Side-chain substitutions in a minibinder against undecaprenyl-phosphate 4-deoxy-4-formamido-L-arabinose transferase

The target was undecaprenyl-phosphate 4-deoxy-4-formamido-L-arabinose transferase, with the sequence: MNKRISVVIPTYNEERYVERCLQSLVNQSVPRAEFELIVVDGGSTDRTVEIAHGYADIVMQQKSKGVGGARNDGVDAASAELIATTDADIILPGDWLARICANLAREGVVVAYGPIEPIEDKFKYLFLIGMFNKLMHVFAILRVFYFTIGSNTAFRRRAFLQVGGYSDMPAGDDYGIALKLKRKGRIIYDPYLQVWFSMRRMEKFGILRALYVWILNVAAAKRGKRPKVNYMQQTYK

The starting minibinder had the sequence: MTPEERAEAKAAARAWLRAARAERREFRERHGLSSEDVEDDDDDDEVDREGPDDPEDQFILLIIRLELEARR

Modelled complex:
Amino acid sequence: MNKRISVVIPTYNEERYVERCLQSLVNQSVPRAEFELIVVDGGSTDRTVEIAHGYADIVMQQKSKGVGGARNDGVDAASAELIATTDADIILPGDWLARICANLAREGVVVAYGPIEPIEDKFKYLFLIGMFNKLMHVFAILRVFYFTIGSNTAFRRRAFLQVGGYSDMPAGDDYGIALKLKRKGRIIYDPYLQVWFSMRRMEKFGILRALYVWILNVAAAKRGKRPKVNYMQQTYK
Amino acid sequence: MTPEERAEAKAAARAWLRAARAERREFRERHGLSSEDVEDDDDDDEVDREGPDDPEDQFILLIIRLELEARR
Repeated sequence: MNKRISVVIPTYNEERYVERCLQSLVNQSVPRAEFELIVVDGGSTDRTVEIAHGYADIVMQQKSKGVGGARNDGVDAASAELIATTDADIILPGDWLARICANLAREGVVVAYGPIEPIEDKFKYLFLIGMFNKLMHVFAILRVFYFTIGSNTAFRRRAFLQVGGYSDMPAGDDYGIALKLKRKGRIIYDPYLQVWFSMRRMEKFGILRALYVWILNVAAAKRGKRPKVNYMQQTYK
Repeated sequence: MTPEERAEAKAAARAWLRAARAERREFRERHGLSSEDVEDDDDDDEVDREGPDDPEDQFILLIIRLELEARR
């Protein structure tokens, strides 16, 4: 009865997006019976939870603080040793789970992560995100920074629990998780392990500003400081 | 940036965009991804849109110009 991998999806007022995310997950090349979907809801007041019950194996109420807390709650509920995290506004390519399983099966690997890709084909989005993805790739090769984003990170459950999981973050992802897990094994950046997200929210914040904040958050986490506001934090609208 | 340099950068950007969109279309087909959320904009219209005060547009044109200069 053990699942091959458990997927943790934090939600908060995502009625507009959550169904297409969950649809992309039930259509993975990995057979549906082999993986577990866990929705960790932060107290949605819209149709998010109702929709999630049509797809997920577990729909639970978040008990811990922040997005990192929701991911921790989902990992605690997970039955599989392999954990993948994403977000409710993400579309997952059909090979997403298969790539994660393959990457984590490699000797000594405890973390796998990859780039984000715009859903929209707008030139500005493709160009700016493409530059950032190249930077992520170069920094991973040089082992300078690990831009692990909770929307597209997978890890071994035991190693994750041993390092204490995600820290208490008032908003956004815990970019320090990669530094903690680095002591447990290898971290792999896979440039073909993609997730697709809508750039509309990132554009409202300012794409260059958002990329700058990502860099600052990684640098702060590397120095043991708390990150700044993360624009990726979902708000209902 | 001279008018000629701007025109060259925009032409390079259009070529780049068409190649990127073709690759993404192929990827979507391989993985069965919906195209419902993709805007159907003309490649030339996107690149040619005026955004003189948009710092993102100015940054993009600068990077393309520097890349072209590096190639000669």

All structures and binding effects described here were predicted computationally, and none is an experimental result.

The first mutant, R28M, ranked better than the starting design and became the parent. In the binder's first helix, Arg28 had formed a salt bridge with target Asp121 and hydrogen-bonded to the backbone of target Ile119. Methionine kept only the contact with target Trp196, a plausible partner for a nonpolar side chain. Binder Arg21 now paired with Asp121, and binder His31 gained backbone hydrogen bonds to target Gly94 and Asp95.

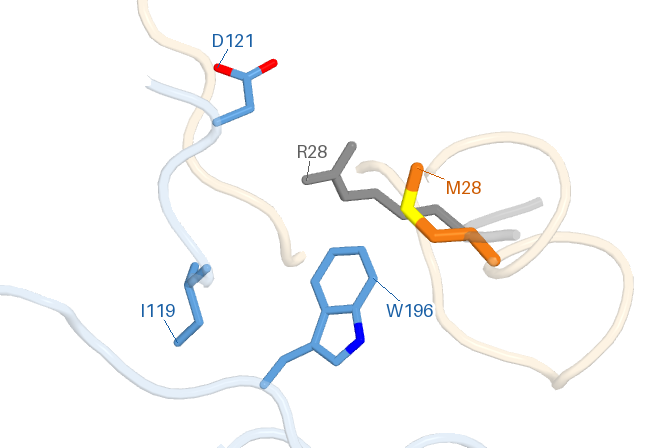
R28M beside target Ile119, Asp121 and Trp196, with the old side chain gray, the new one orange and target residues blue. Each close-up shows one of several predicted models, with close polar atoms joined by dashes; the text counts only contacts that most of the models share.

With D37F/D41R, computed binding went up, and both loop substitutions were kept. Binder Phe37 lay against target Ile91, as the aspartate had, while position 41 exchanged a backbone hydrogen bond to target Asp121 and contact with target Lys122 for packing against Asp121. Either a better hydrophobic match or a more complementary charge could have helped.

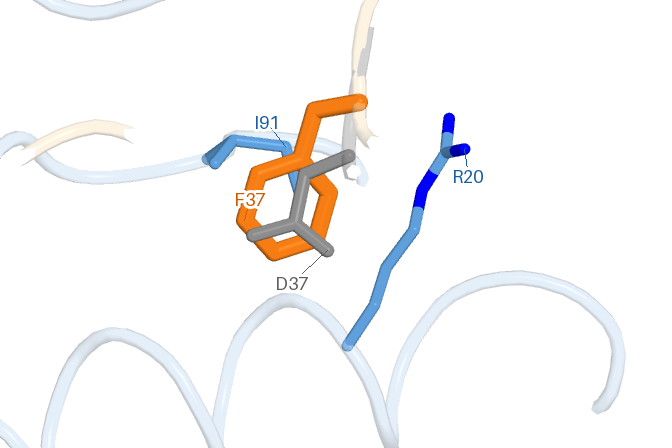
D37F with target Arg20 and Ile91.

The reversion M28R scored below the parent, so Met28 stayed. Arginine touched target Trp196 without recovering its earlier polar contacts, and binder His31 lost its backbone bonds to target Gly94 and Asp95. Methionine therefore seemed to help partly by letting the end of the helix settle against that target loop.

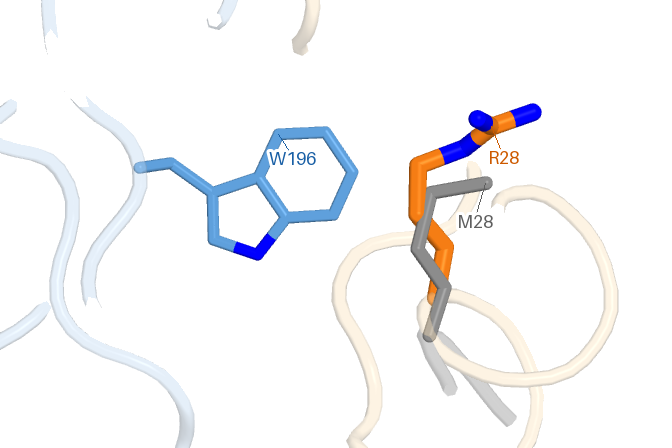
M28R next to target Trp196.

W16S/H31F ranked far worse and was discarded. In the parent's first helix, Trp16 had covered target Phe123, Leu126 and Phe127, while His31 had hydrogen-bonded to target Asp95 and touched target Tyr192. The mutant could not be placed reliably on the target. Loss of the large hydrophobic ring, the polar histidine or both may have been responsible.

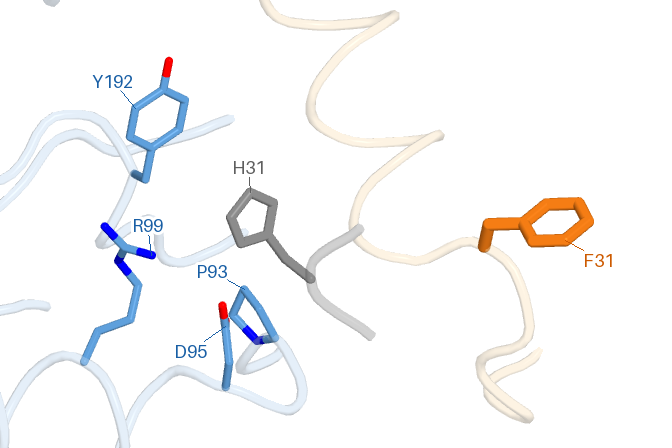
H31F, overlaid on the parent's pose, with target Pro93, Asp95, Arg99 and Tyr192.

R21L was inferior by the score and was not kept. Leucine, in the first helix, still touched target Asp121 but could provide neither arginine's salt bridge nor its hydrogen bond to the backbone. Binder Glu39 also lost contact with target Arg20 and Ile119. The acidic site apparently preferred a positively charged donor.

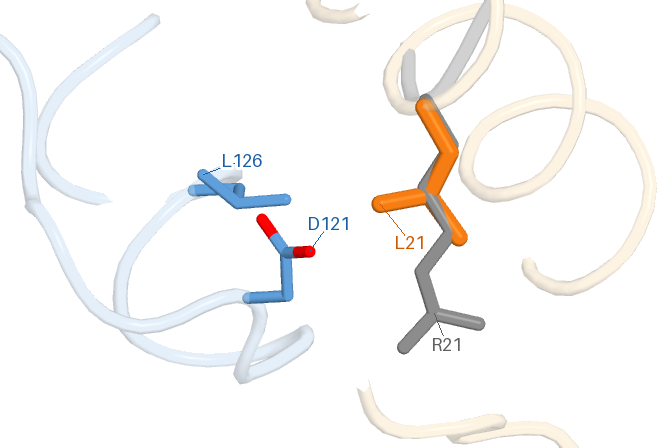
R21L near target Asp121 and Leu126.

D57F/I63V, in the third helix, scored above the parent and replaced it. Binder Asp57 had only grazed target Lys124, whereas Phe57 rested against target Phe123. Binder Val63 preserved isoleucine's contacts with target Phe127 and Met131. The added aromatic contact offered a likely explanation, although neither substitution was tested alone.

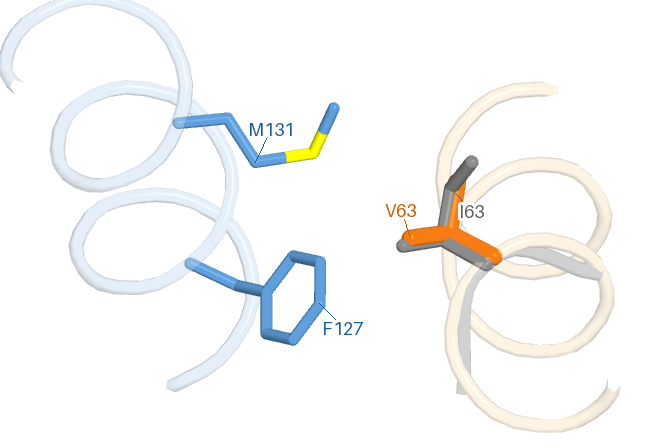
I63V with target Phe127 and Met131.

Computed binding went down sharply with R24L, and the parent was retained. From the first helix, Arg24 had formed a salt bridge with target Glu117, hydrogen-bonded to the target backbone at Pro118 and Ile119, and lain against target Leu126 and Trp196. No dependable binding arrangement emerged with leucine, probably because it lacks arginine's reach and polar tip.

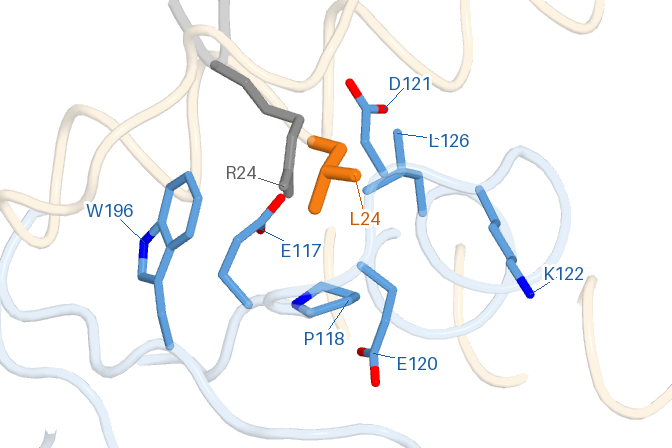
R24L, overlaid on the parent's pose, with target residues including Glu117, Pro118, Asp121, Leu126 and Trp196.

E39N ranked about level with the parent and was not adopted. Glutamate and asparagine at this loop position both merely brushed target Ile119 and Asp121, consistent with a side chain that contributed little.

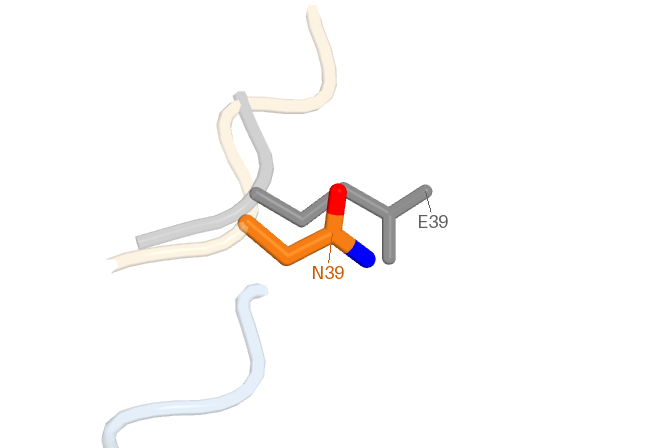
E39N, with no target residue near enough to be drawn.

The mutant I60F scored far below the parent and was dropped. Ile60, in the binder's third helix, had nestled among target Phe123, Lys124, Phe127 and Leu128. With phenylalanine, the binder's placement became uncertain. Since both residues are hydrophobic, the result suggested that this site also selected for size and shape.

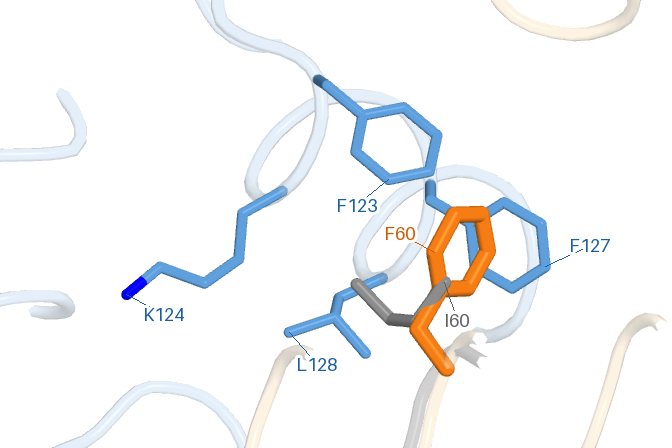
I60F, overlaid on the parent's pose, among target Phe123, Lys124, Phe127 and Leu128.

V38S/E56K was greatly inferior by the score and was set aside. In the third helix, Glu56 had paired with target Lys124 and hydrogen-bonded to the target backbone at Ile207 and Leu208. Lysine lost these bonds and brought a like charge against Lys124. The binder's loop residue Val38 had made only marginal contact, and serine made none consistently, so the charge reversal was the likelier, though unproven, cause.

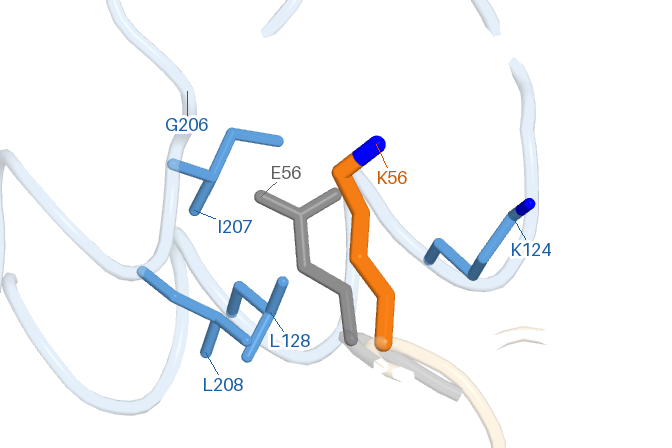
E56K with target Lys124, Leu128, Gly206, Ile207 and Leu208.

R24V/V63L ranked far worse, leaving the parent unchanged. The binder adopted a different pose, in which its Val24 met target Leu142 and its Leu63 had no steady partner. Losing the polar network of Arg24 could have sufficed, as R24L suggested, so little could be concluded about leucine at position 63.

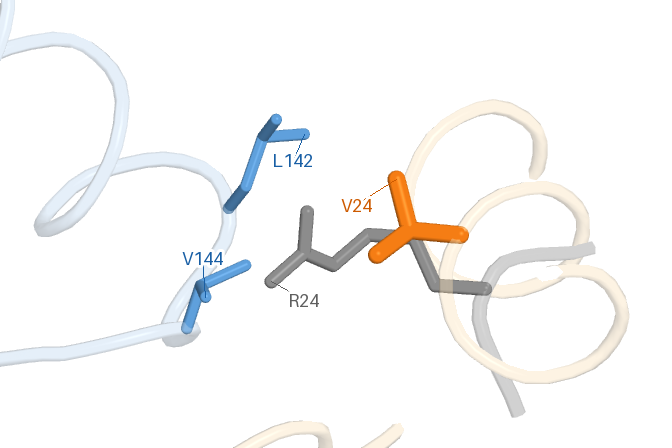
R24V with target Leu142 and Val144, the parent overlaid on the mutant's pose.

For F27E/F57D, computed binding went down, and neither substitution was kept. Phe27, in the binder's first helix, had lain across target Pro93, Gln194 and Trp196, whereas glutamate offered only a hydrogen bond to Gln194. Binder Asp57 gave up the contact with target Phe123. The new bond apparently did not repay the lost aromatic packing, though the cost could not be divided between the sites.

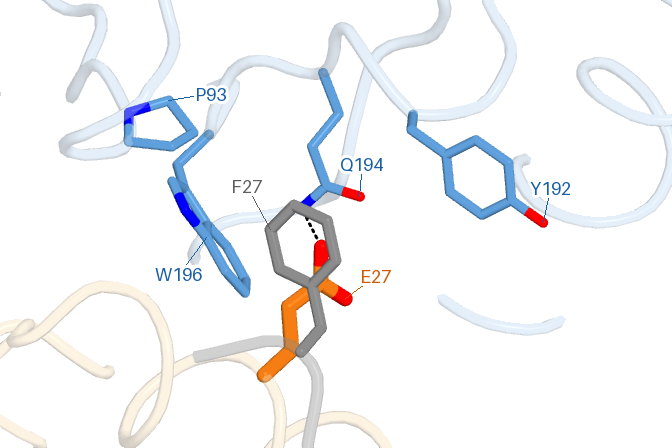
F27E beside target Pro93, Tyr192, Gln194 and Trp196.

G51D was superior by the score and became the parent. Neither residue at this loop position held a steady contact with the target. Elsewhere, binder Glu50 reached target Phe123, while binder Arg24 lost its salt bridge to target Glu117. These contacts did not clearly explain the gain.

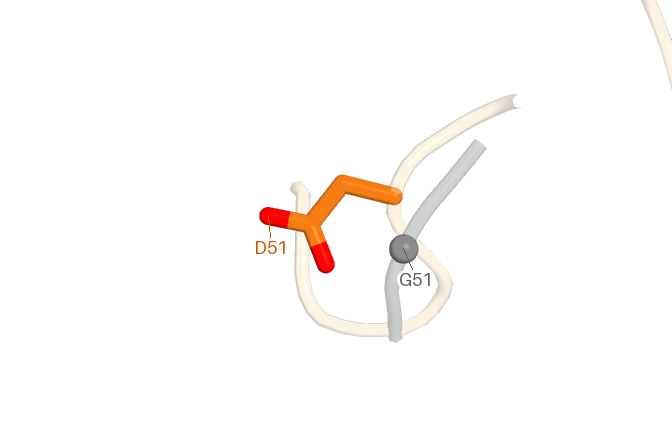
G51D, with no target residue close enough to show.

R21N/I60W scored far below the new parent and was rejected. No trustworthy complex was predicted. Asparagine removed the charge that had paired with target Asp121, and tryptophan put a bulky ring where isoleucine had fitted beside target Phe123 and Phe127. Both positions had been sensitive to single substitutions, so both may have contributed.

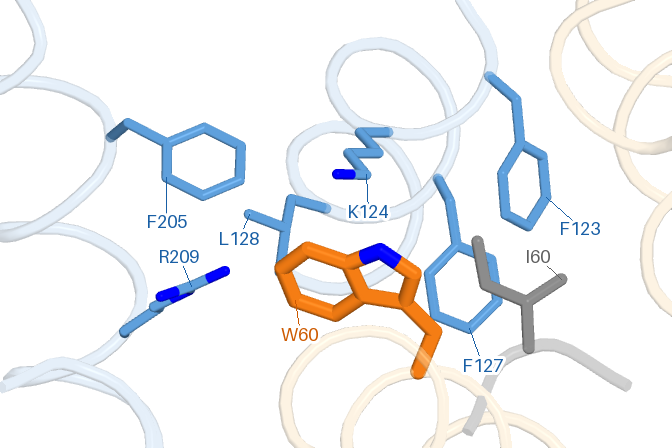
I60W with target Phe123, Lys124, Phe127, Leu128, Phe205 and Arg209.

D54R/I60S ranked much worse and was not carried forward. The binder's loop residue Asp54 had formed a salt bridge with target Lys124, whereas arginine found no lasting partner. Binder Ser60 touched only target Phe127, abandoning Phe123, Lys124 and Leu128. Lost charge pairing and an underfilled hydrophobic site were both plausible causes.

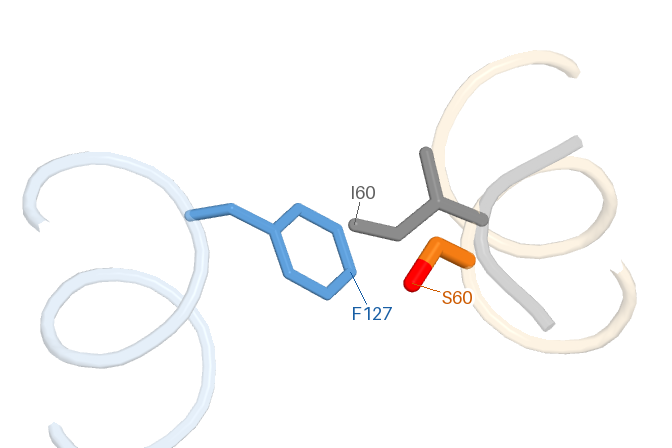
I60S with target Phe127, the parent overlaid on the mutant's pose.

With L33V/I64L, computed binding went up, and both substitutions were kept. Binder Val33, in a loop, retained contact with target Pro93 and Trp196, and binder Leu64, in the third helix, still met target Phe127. The salt bridge from binder Arg24 to target Glu117 returned. A subtle improvement in fit was possible, but neither substitution could be credited alone.

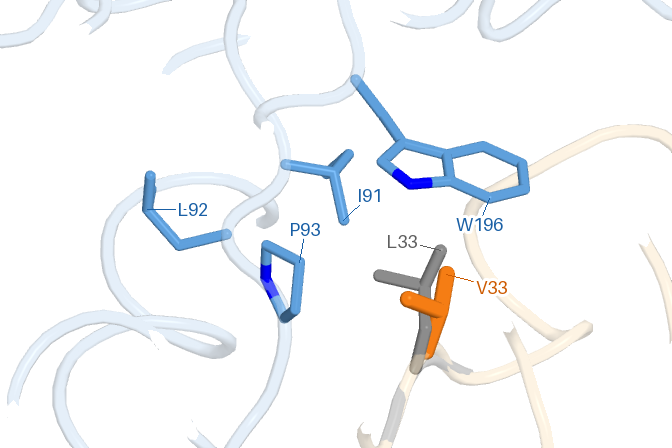
L33V near target Ile91, Leu92, Pro93 and Trp196.

This mutant was the best of the series and ranked far better than the start. It carried R28M/L33V/D37F/D41R/G51D/D57F/I63V/I64L, giving the sequence: MTPEERAEAKAAARAWLRAARAERREFMERHGVSSEFVEDRDDDDEVDREDPDDPEFQFILLVLRLELEARR

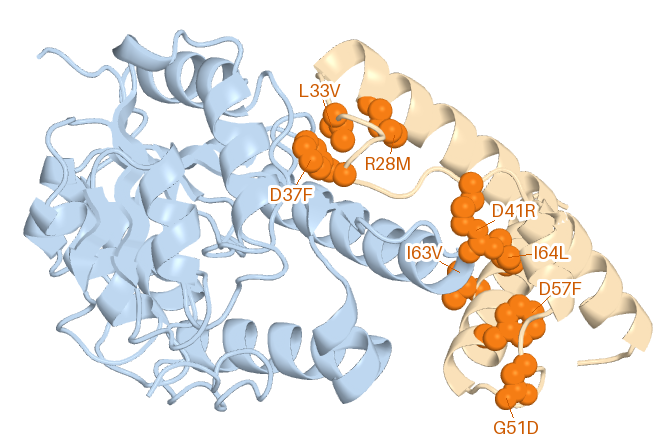
The final complex, with the target pale blue, the binder pale orange and side chains that differ from the start as orange spheres.

Overall, the predictions favored hydrophobic cover for the target helix bearing Phe123, Phe127 and Met131. Binder Ile60 sat at its center, with aromatic Trp16, Phe57 and Phe59 and aliphatic Val63 and Leu64 around it. Near target Ile91, Pro93 and Trp196, the preferred binders carried nonpolar Phe27, Met28, Val33 and Phe37, with His31 bonding to the adjoining target loop. Most of these preferences rested on paired substitutions, and Phe59 was never varied.

The predictions also favored complementary charges: binder Arg21 and Arg24 against the acidic target segment from Glu117 to Asp121, and binder Asp54 and Glu56 beside target Lys124. The changes to avoid were aliphatic replacements for those arginines, arginine at position 28 and an aromatic ring at position 60. On the less direct evidence of double mutants, so were serine at 16 or 60, phenylalanine at 31, acidic residues at 27 or 57, and positive charge at 54 or 56.